# Substitutions in a nanobody designed against an Aeropyrum Rhs family protein

Target, an Rhs family protein from Aeropyrum (possibly a single domain of it): MPGEWLVSDRLQSIKEELKGLEPFSGYVWPLVRAAEKALEEGDVEAAEWLALIAEIRASYARHRAETSRRGRRF

Starting nanobody, with residues numbered sequentially along the chain: QVQLVESGGGLVQAGGSLRLSCAVSGRTDDDTLVGWFRQAPGKEREFVATIVWFEDVTLYADSVKGRFTISRDTAKNMVFLQMNSLKIEDTALYYCAVKSITSSSSPFRPEYYKYWGQGTQVTVSS

Predicted complex (target, then binder):
């Protein structure tokens, strides 16, 4: 199964989203970089797992950006 | 800085279940990753499962998928390993360990985990 290709494609999608979520996306970028390093080392399972975590953190960053735009405080 | 204490090991028949606990004391944050490893006599420590402390995201070794479940209780600072359908080959000293996710290192390698517990023995008999 071409998991390397799927993870790389997933990471590219995450990176495009994160650019639109600054400054709320800062804590997500380290996971993206870690996933990319894992891919460079051939560790596809680690890369897939790190990308999953990055996607989850990105969803939290998206929520924070939306909430901040509405003026809510947490 | 971080201390870990495992408990819940013991003797169980094949097909049985055990629940291991890991009490985590010290500072935890969004980047905290807690893993379970095991070591059988004469073998190297091997990865079993890991969990991201706050996102509740898990990863399992192929040999335990579908049988073991890792979970955490952030209010109690506890991580658990529920082990079902135990096999003789699951016999080992089980350790919990902590690393930072942001280190870009693999979650599978024990040498990347900085803090370790003393271990709890699991023995599965036929």
């Amino acid at each position: 199964m071409p998991g390397e290709w799927l993870v790389s494609d997933r990471l590219q999608s995450i990176k495009e989203e994160l650019k639109g979520l600054e400054p709320f996306s800062g804590y997500v970028w380290p996971l993206v970089r870690a996933a990319e390093k894992a891919l460079e080392e051939g560790d596809v399972e680690a890369a897939e797992w790190l990308a999953l975590i990055a996607e989850i953190r990105a969803s939290y960053a998206r929520h924070r950006a939306e909430t901040s735009r509405r003026g809510r405080r947490f | 800085q971080v201390q870990l204490v495992e408990s819940g090991g013991g003797l169980v028949q094949a097909g049985g279940s055990l629940r291991l606990s890991c009490a985590v004391s010290g500072r935890t944050d969004d980047d905290t990753l807690v893993g379970w490893f095991r070591q059988a006599p004469g073998k190297e420590r091997e990865f079993v499962a890991t969990i991201v402390w706050f996102e509740d995201v898990t990863l399992y070794a192929d040999s335990v998928k579908g049988r073991f479940t890792i979970s955490r209780d952030t209010a109690k600072n506890m991580v658990f390993l529920q082990m079902n359908s135990l096999k003789i080959e699951d016999t080992a000293l089980y350790y919990c360990a902590v690393k930072s996710i942001t280190s870009s290192s693999s979650p599978f390698r024990p040498e990347y985990y900085k803090y370790w517990g003393q271990g709890t023995q699991v023995t599965v008999s036929s």

All structures and effects on binding described here were computed, and none was measured.

## Glu55 to Asp

Changing the binder's Glu55 to Asp, in CDR2, left predicted affinity unchanged from that of the starting design, which served as the reference. The substitution kept the negative charge on a side chain one carbon shorter. Neither version could be placed reliably on the target, so there were no contacts to compare.

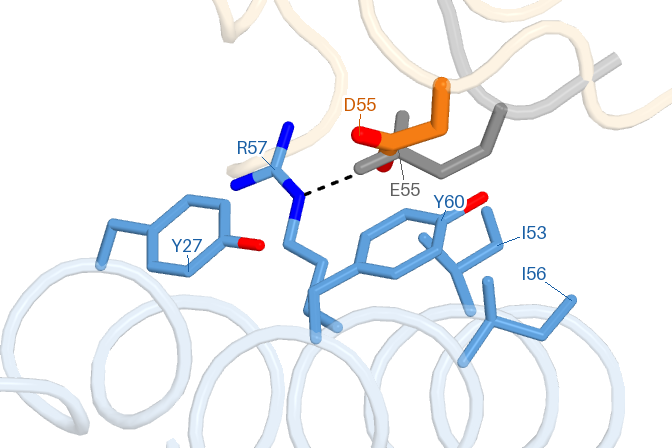
Glu55 to Asp near target Ile53, Ile56 and Arg57, with the old side chain in gray, the new one in orange and target residues in blue. Each close-up shows one of several predicted models, with close polar atoms joined by dashes; some don't hold up in repeat predictions, and the text doesn't count them.

## Val57 to Tyr

Replacing the binder's Val57 with Tyr, also in CDR2, made no appreciable difference to predicted affinity. Tyrosine offered a broad aromatic face in place of a small branched side chain, but the position of the nanobody on the target remained uncertain. Valine was retained.

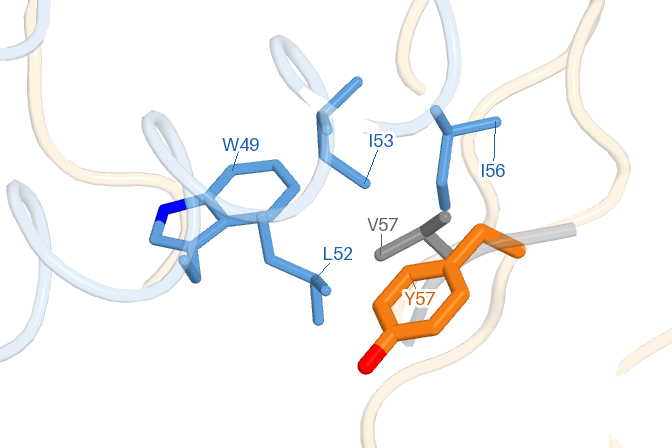
Val57 to Tyr, shown with target Trp49, Leu52, Ile53 and Ile56.

## Leu59 to Asp

With Leu59 to Asp in the binder's CDR2, predicted affinity stayed about the same. The model did now place the nanobody, with Asp59 lying against the target's Trp49. A carboxylate is a poor partner for the face of an indole ring, which may be why the contact brought no benefit. The starting design remained the reference.

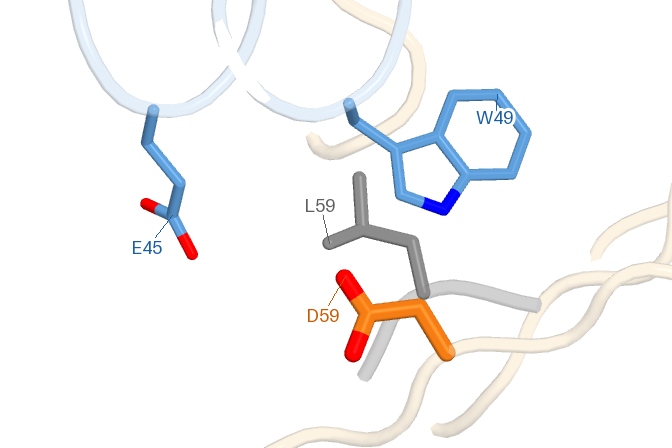
Leu59 to Asp, shown with target Glu45 and Trp49.

## Ile101 to Tyr, Ser104 to Glu and Phe108 to Asn

This mutant combined three substitutions in the binder's CDR3, Ile101 to Tyr, Ser104 to Glu and Phe108 to Asn, and predicted affinity decreased. Together they made the loop more polar and added a negative charge. With no dependable model of either complex, the loss could not be traced to a contact or to any one substitution. All three were discarded.

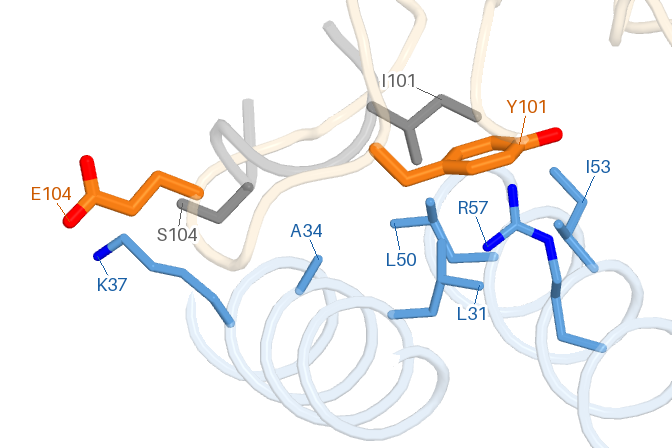
Ile101 to Tyr and Ser104 to Glu, shown with target Leu31, Ala34, Lys37, Leu50, Ile53 and Arg57.

## Thr58 to Pro

Predicted affinity increased when the binder's Thr58, in CDR2, became Pro. Where the reference had no well-defined binding mode, the mutant settled onto a largely helical surface of the target, and the backbone of Pro58 formed a hydrogen bond with target Trp49.

Proline has no amide hydrogen to donate, but its carbonyl can accept a hydrogen bond, and its ring restricts the backbone. It may therefore have held this part of CDR2 in a shape suited to the tryptophan. This mutant became the reference.

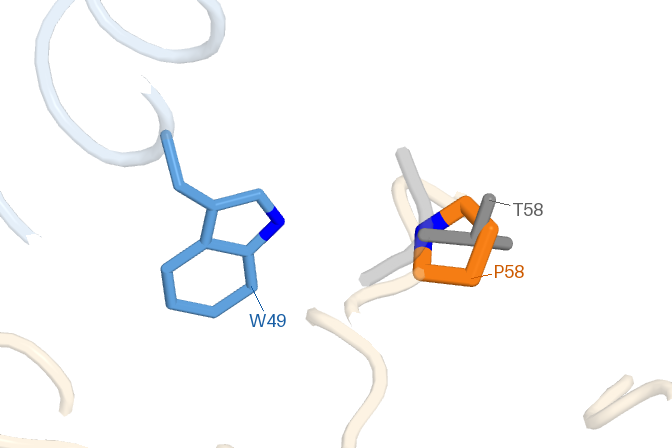
Thr58 to Pro, shown with target Trp49.

## Ser106 to Gly

Ser106 to Gly, in the binder's CDR3, had little effect on predicted affinity. The serine had only grazed target Asp43, and the glycine made similarly faint contact with target Ala46. The hydroxyl group apparently contributed little in this arrangement of the loop. Serine stayed in the reference.

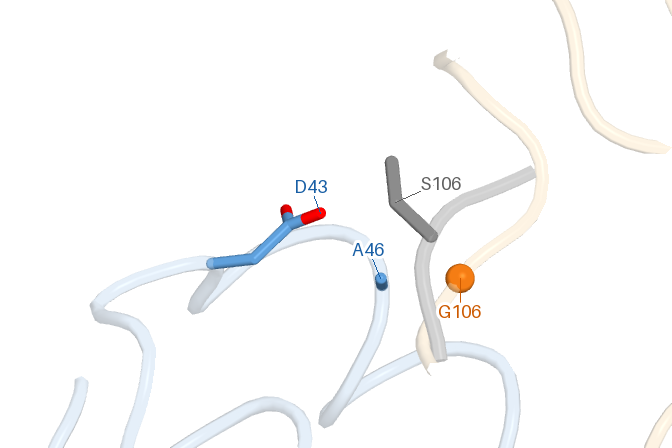
Ser106 to Gly, shown with target Asp43 and Ala46.

## Val52 to His, Pro58 to Gln and Ser104 to Ala

Introducing Val52 to His and Pro58 to Gln in the binder's CDR2, along with Ser104 to Ala in CDR3, decreased predicted affinity. In the reference, Val52 had rested against target Trp49 and Ile53, Pro58 had made its backbone hydrogen bond to Trp49, and Ser104 had brushed target Lys37. The mutant no longer had a well-defined place on the target.

A larger, more polar histidine could have disturbed the hydrophobic contact, and glutamine would have released the backbone restraint of proline. Both explanations were plausible, but the three substitutions were not tested separately. None was kept.

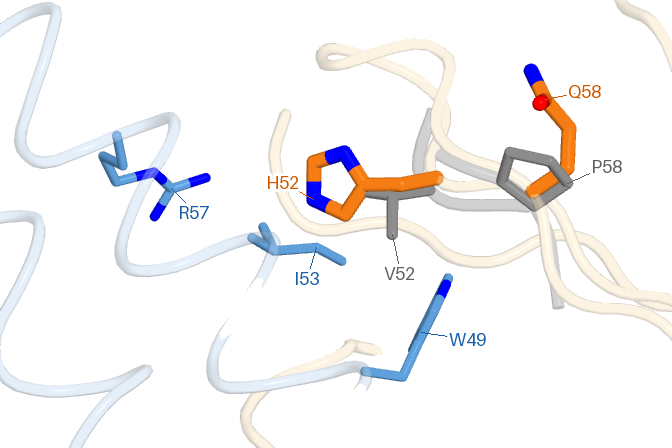
Val52 to His and Pro58 to Gln, shown with target Trp49, Ile53 and Arg57.

## Thr102 to Asp

Predicted affinity held steady after Thr102 to Asp in the binder's CDR3. Threonine had leaned on target Pro30, whereas aspartate only skimmed target Ala34, and the neighboring binder residue Ile101 lost its contact with target Ile53. These nonpolar contacts seemed to be dispensable. The reference was unchanged.

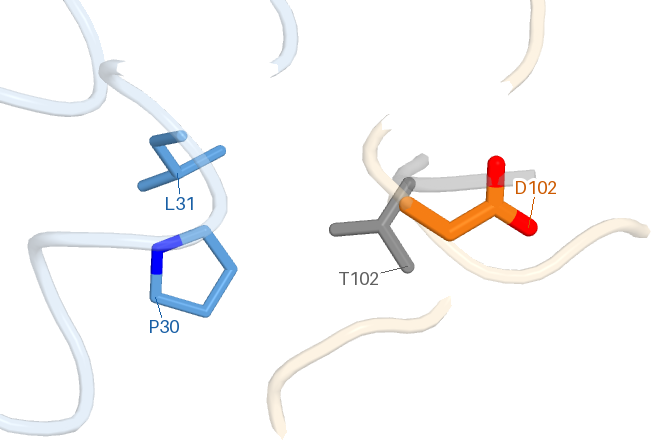
Thr102 to Asp, shown with target Pro30 and Leu31.

## Glu55 to Leu

Substituting Leu for the binder's Glu55 in CDR2 neither increased nor decreased predicted affinity appreciably. Glutamate had lain along target Ile53, Ile56 and Arg57 and formed a salt bridge with the arginine. Leucine kept only the contact with Ile56.

An exposed salt bridge can be worth little, because both charges must give up water to form it, and a hydrophobic contact with isoleucine may have made up the difference. Glutamate was retained.

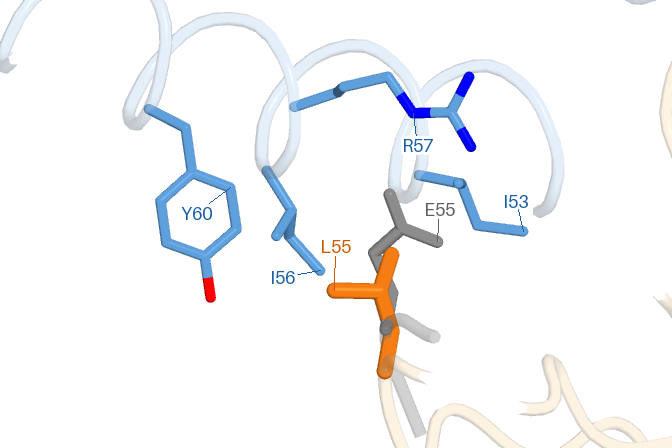
Glu55 to Leu, shown with target Ile53, Ile56, Arg57 and Tyr60.

## Asp31 to His

Asp31 to His, in the binder's CDR1, decreased predicted affinity. The aspartate had formed a salt bridge with target Arg57, and with histidine in its place the nanobody could no longer be positioned with confidence.

Histidine is bulkier and mostly uncharged at neutral pH, so it could not have supplied the same attraction. Although Asp31 and Glu55 paired with the same arginine, the results suggested that Asp31 was the more important partner. It stayed in the reference.

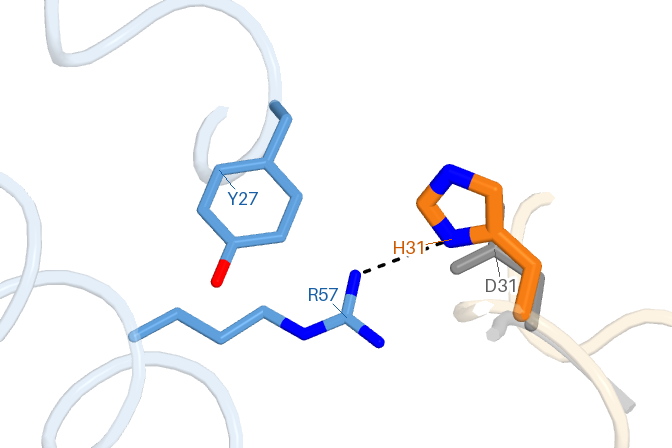
Asp31 to His, shown with target Tyr27 and Arg57.

## Phe54 to Leu, Thr102 to Asp and Phe108 to Arg

The binder next received Phe54 to Leu in CDR2 together with Thr102 to Asp and Phe108 to Arg in CDR3, and predicted affinity increased. Position 54 remained peripheral, exchanging a faint contact with target Tyr60 for one with Arg57. Asp102 lightly touched target Pro30 and Ala34, where threonine had sat more firmly against Pro30.

Phe108 had lain against target Asp43, Glu45 and Ala46, a nonpolar ring beside two carboxylates. Arg108 formed salt bridges with both acids and still rested along Glu45. Nearby, the binder's Arg109 gained a salt bridge and its Tyr112 a hydrogen bond, both with target Glu41, while its Ile101 drew away from target Leu50 and Ile53.

Better charge pairing was a reasonable explanation, especially as Thr102 to Asp alone had been neutral, but this mutant did not isolate the arginine's contribution. All three substitutions entered the new reference.

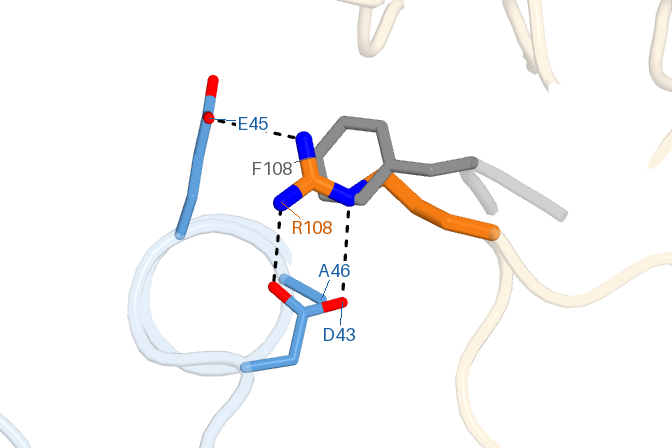
Phe108 to Arg, shown with target Asp43, Glu45 and Ala46.

## Pro107 to Tyr

Exchanging the binder's Pro107 for Tyr in CDR3 left predicted affinity essentially where it was. Proline had contacted target Ala46 and Trp49, and tyrosine contacted Trp49 and Leu50 instead. Elsewhere, binder Val57 lost its packing against Trp49, Arg108 its packing against target Glu45, and Arg109 its salt bridge with target Glu41.

The aromatic ring appeared to suit this hydrophobic patch, although any benefit may have been offset by the losses around it. Proline was retained.

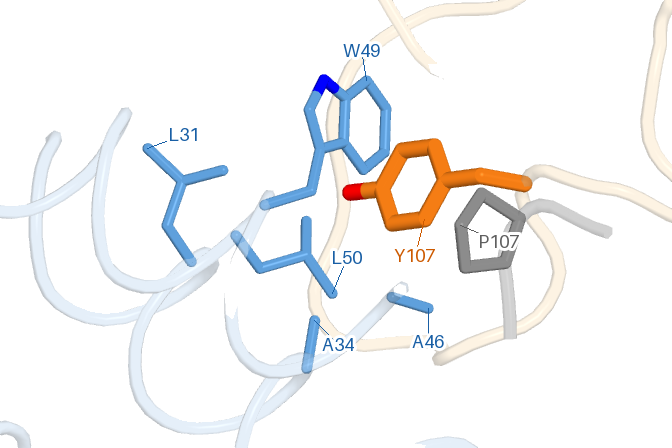
Pro107 to Tyr, shown with target Ala46, Trp49 and Leu50.

## Ser105 to Gly

Ser105 to Gly, in the binder's CDR3, produced a large increase in predicted affinity. Serine had made only glancing contact with target Lys37, whereas glycine lay lightly against target Ala34, Lys37, Ala38, Glu41 and Leu50. Its neighbors also engaged more fully: binder Ser106 gained a backbone hydrogen bond to Glu41 and settled against target Asp43, and binder Pro107 reached Leu50. Backbone hydrogen bonds were lost between binder Asp30 and target Arg57 and between binder Val57 and target Trp49.

Glycine has no side chain and can adopt backbone angles that are unfavorable for other residues. It probably let the loop sit closer to the target helix, so that much of the benefit arose through adjacent positions. This mutant became the reference.

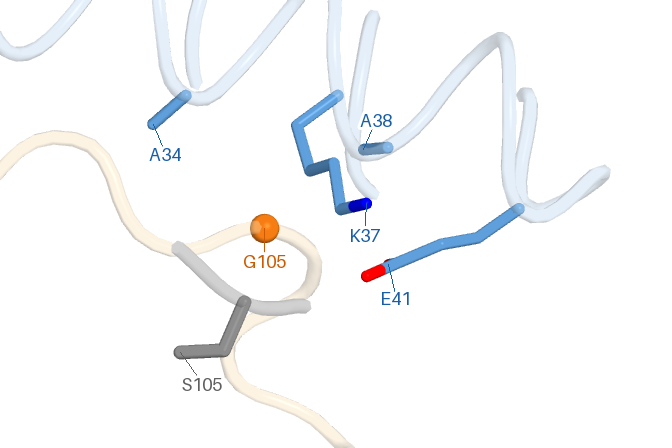
Ser105 to Gly, shown with target Ala34, Lys37, Ala38 and Glu41.

## Pro107 to Thr

Predicted affinity decreased sharply when the binder's Pro107 was changed to Thr. Proline had fitted against target Ala46, Trp49 and Leu50, but threonine reached only Trp49. Binder Ser106 lost both its hydrogen bond and its packing with target Asp43, and binder Val57 lost its packing against Trp49. The two backbone hydrogen bonds from binder Asp30 and Val57 returned, and binder Leu59 met Ala46, but these gains did not compensate.

Tyrosine had been tolerated here, though before Gly105 was introduced, so proline's rigidity was not necessarily the whole explanation. Both rings covered more of the hydrophobic patch than the small, polar threonine did. Proline stayed.

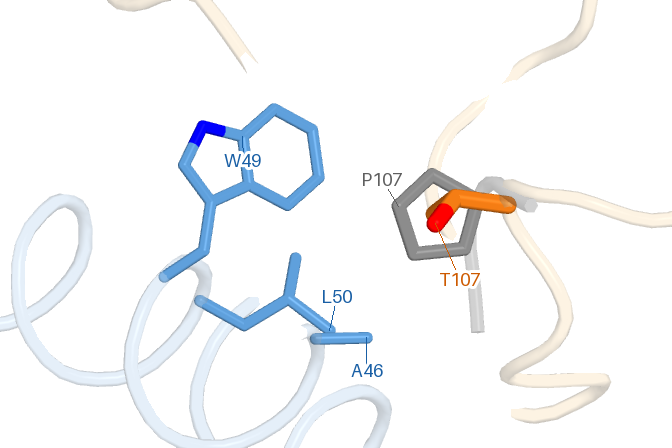
Pro107 to Thr, shown with target Ala46, Trp49 and Leu50.

## Arg108 to Tyr

Arg108 to Tyr, in the binder's CDR3, decreased predicted affinity. The salt bridges to target Asp43 and Glu45 gave way to a hydrogen bond with Glu45 and packing against Asp43 and Ala46. The binder's Arg109 picked up a salt bridge with Asp43 and a hydrogen bond to the backbone of target Glu41.

Even with that help, a neutral ring seemed a poorer match for the paired carboxylates than a positive charge. Arginine was retained.

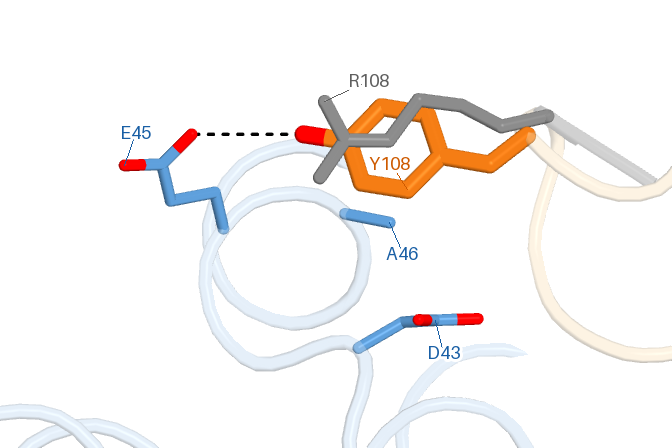
Arg108 to Tyr, shown with target Asp43, Glu45 and Ala46.

## Arg108 to Asp

Reversing the charge at the same binder position, with Arg108 to Asp, caused a large decrease in predicted affinity. Both salt bridges disappeared, and the new carboxylate lay close to that of target Asp43. New contacts from binder Ser104 to target Lys37 and from binder Ser106 to target Glu41 did not make up for this.

In the same background, arginine was thus preferred to neutral tyrosine, and aspartate carried the heaviest penalty, as would be expected if charge governed this position. The reference kept Arg108.

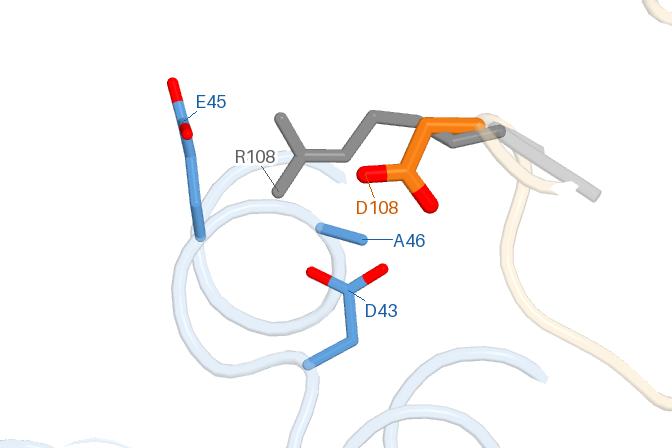
Arg108 to Asp, shown with target Asp43, Glu45 and Ala46.

## The final design

The best design was the reference established by Ser105 to Gly, which also carried Phe54 to Leu, Thr58 to Pro, Thr102 to Asp and Phe108 to Arg. Its predicted affinity was far higher than that of the starting nanobody, and its interface was modelled with confidence.

Final sequence: QVQLVESGGGLVQAGGSLRLSCAVSGRTDDDTLVGWFRQAPGKEREFVATIVWLEDVPLYADSVKGRFTISRDTAKNMVFLQMNSLKIEDTALYYCAVKSIDSSGSPRRPEYYKYWGQGTQVTVSS

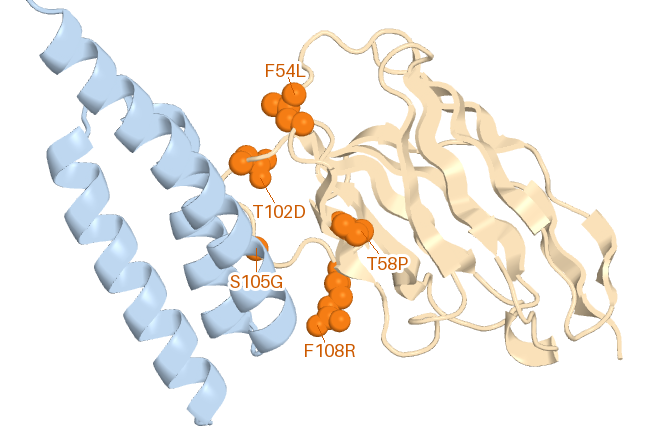
The final complex, with the target in pale blue, the binder in pale orange and the side chains that differ from the start as orange spheres.

## What the predictions favored at this target

The predictions favored a nonpolar surface around the target's Trp49. Binder Leu33, Thr50, Val52, Val57, Leu59 and Pro107 gathered around this ring, while proline at binder position 58 supplied a backbone hydrogen bond to it. Position 107 did best with a ring that also reached neighboring target residues such as Ala46 and Leu50, and glycine at 105 appeared to let CDR3 lie close.

On either side, the models favored complementary charges. Target Arg57 paired with binder Asp31 and Glu55, of which Asp31 seemed to matter more. The acidic patch of target Glu41, Asp43 and Glu45 was met by binder Arg108, Arg109 and framework Lys65, with hydrogen bonds from Ser106 and Tyr112. Framework Asp62 remained close to the like charge of Glu45, and no substitution was tested there.

The changes to avoid, according to the predictions, were histidine in place of the acid at binder position 31, a return to serine at 105, a small polar residue such as threonine at 107, and loss of the positive charge at 108, above all its replacement by a negative one.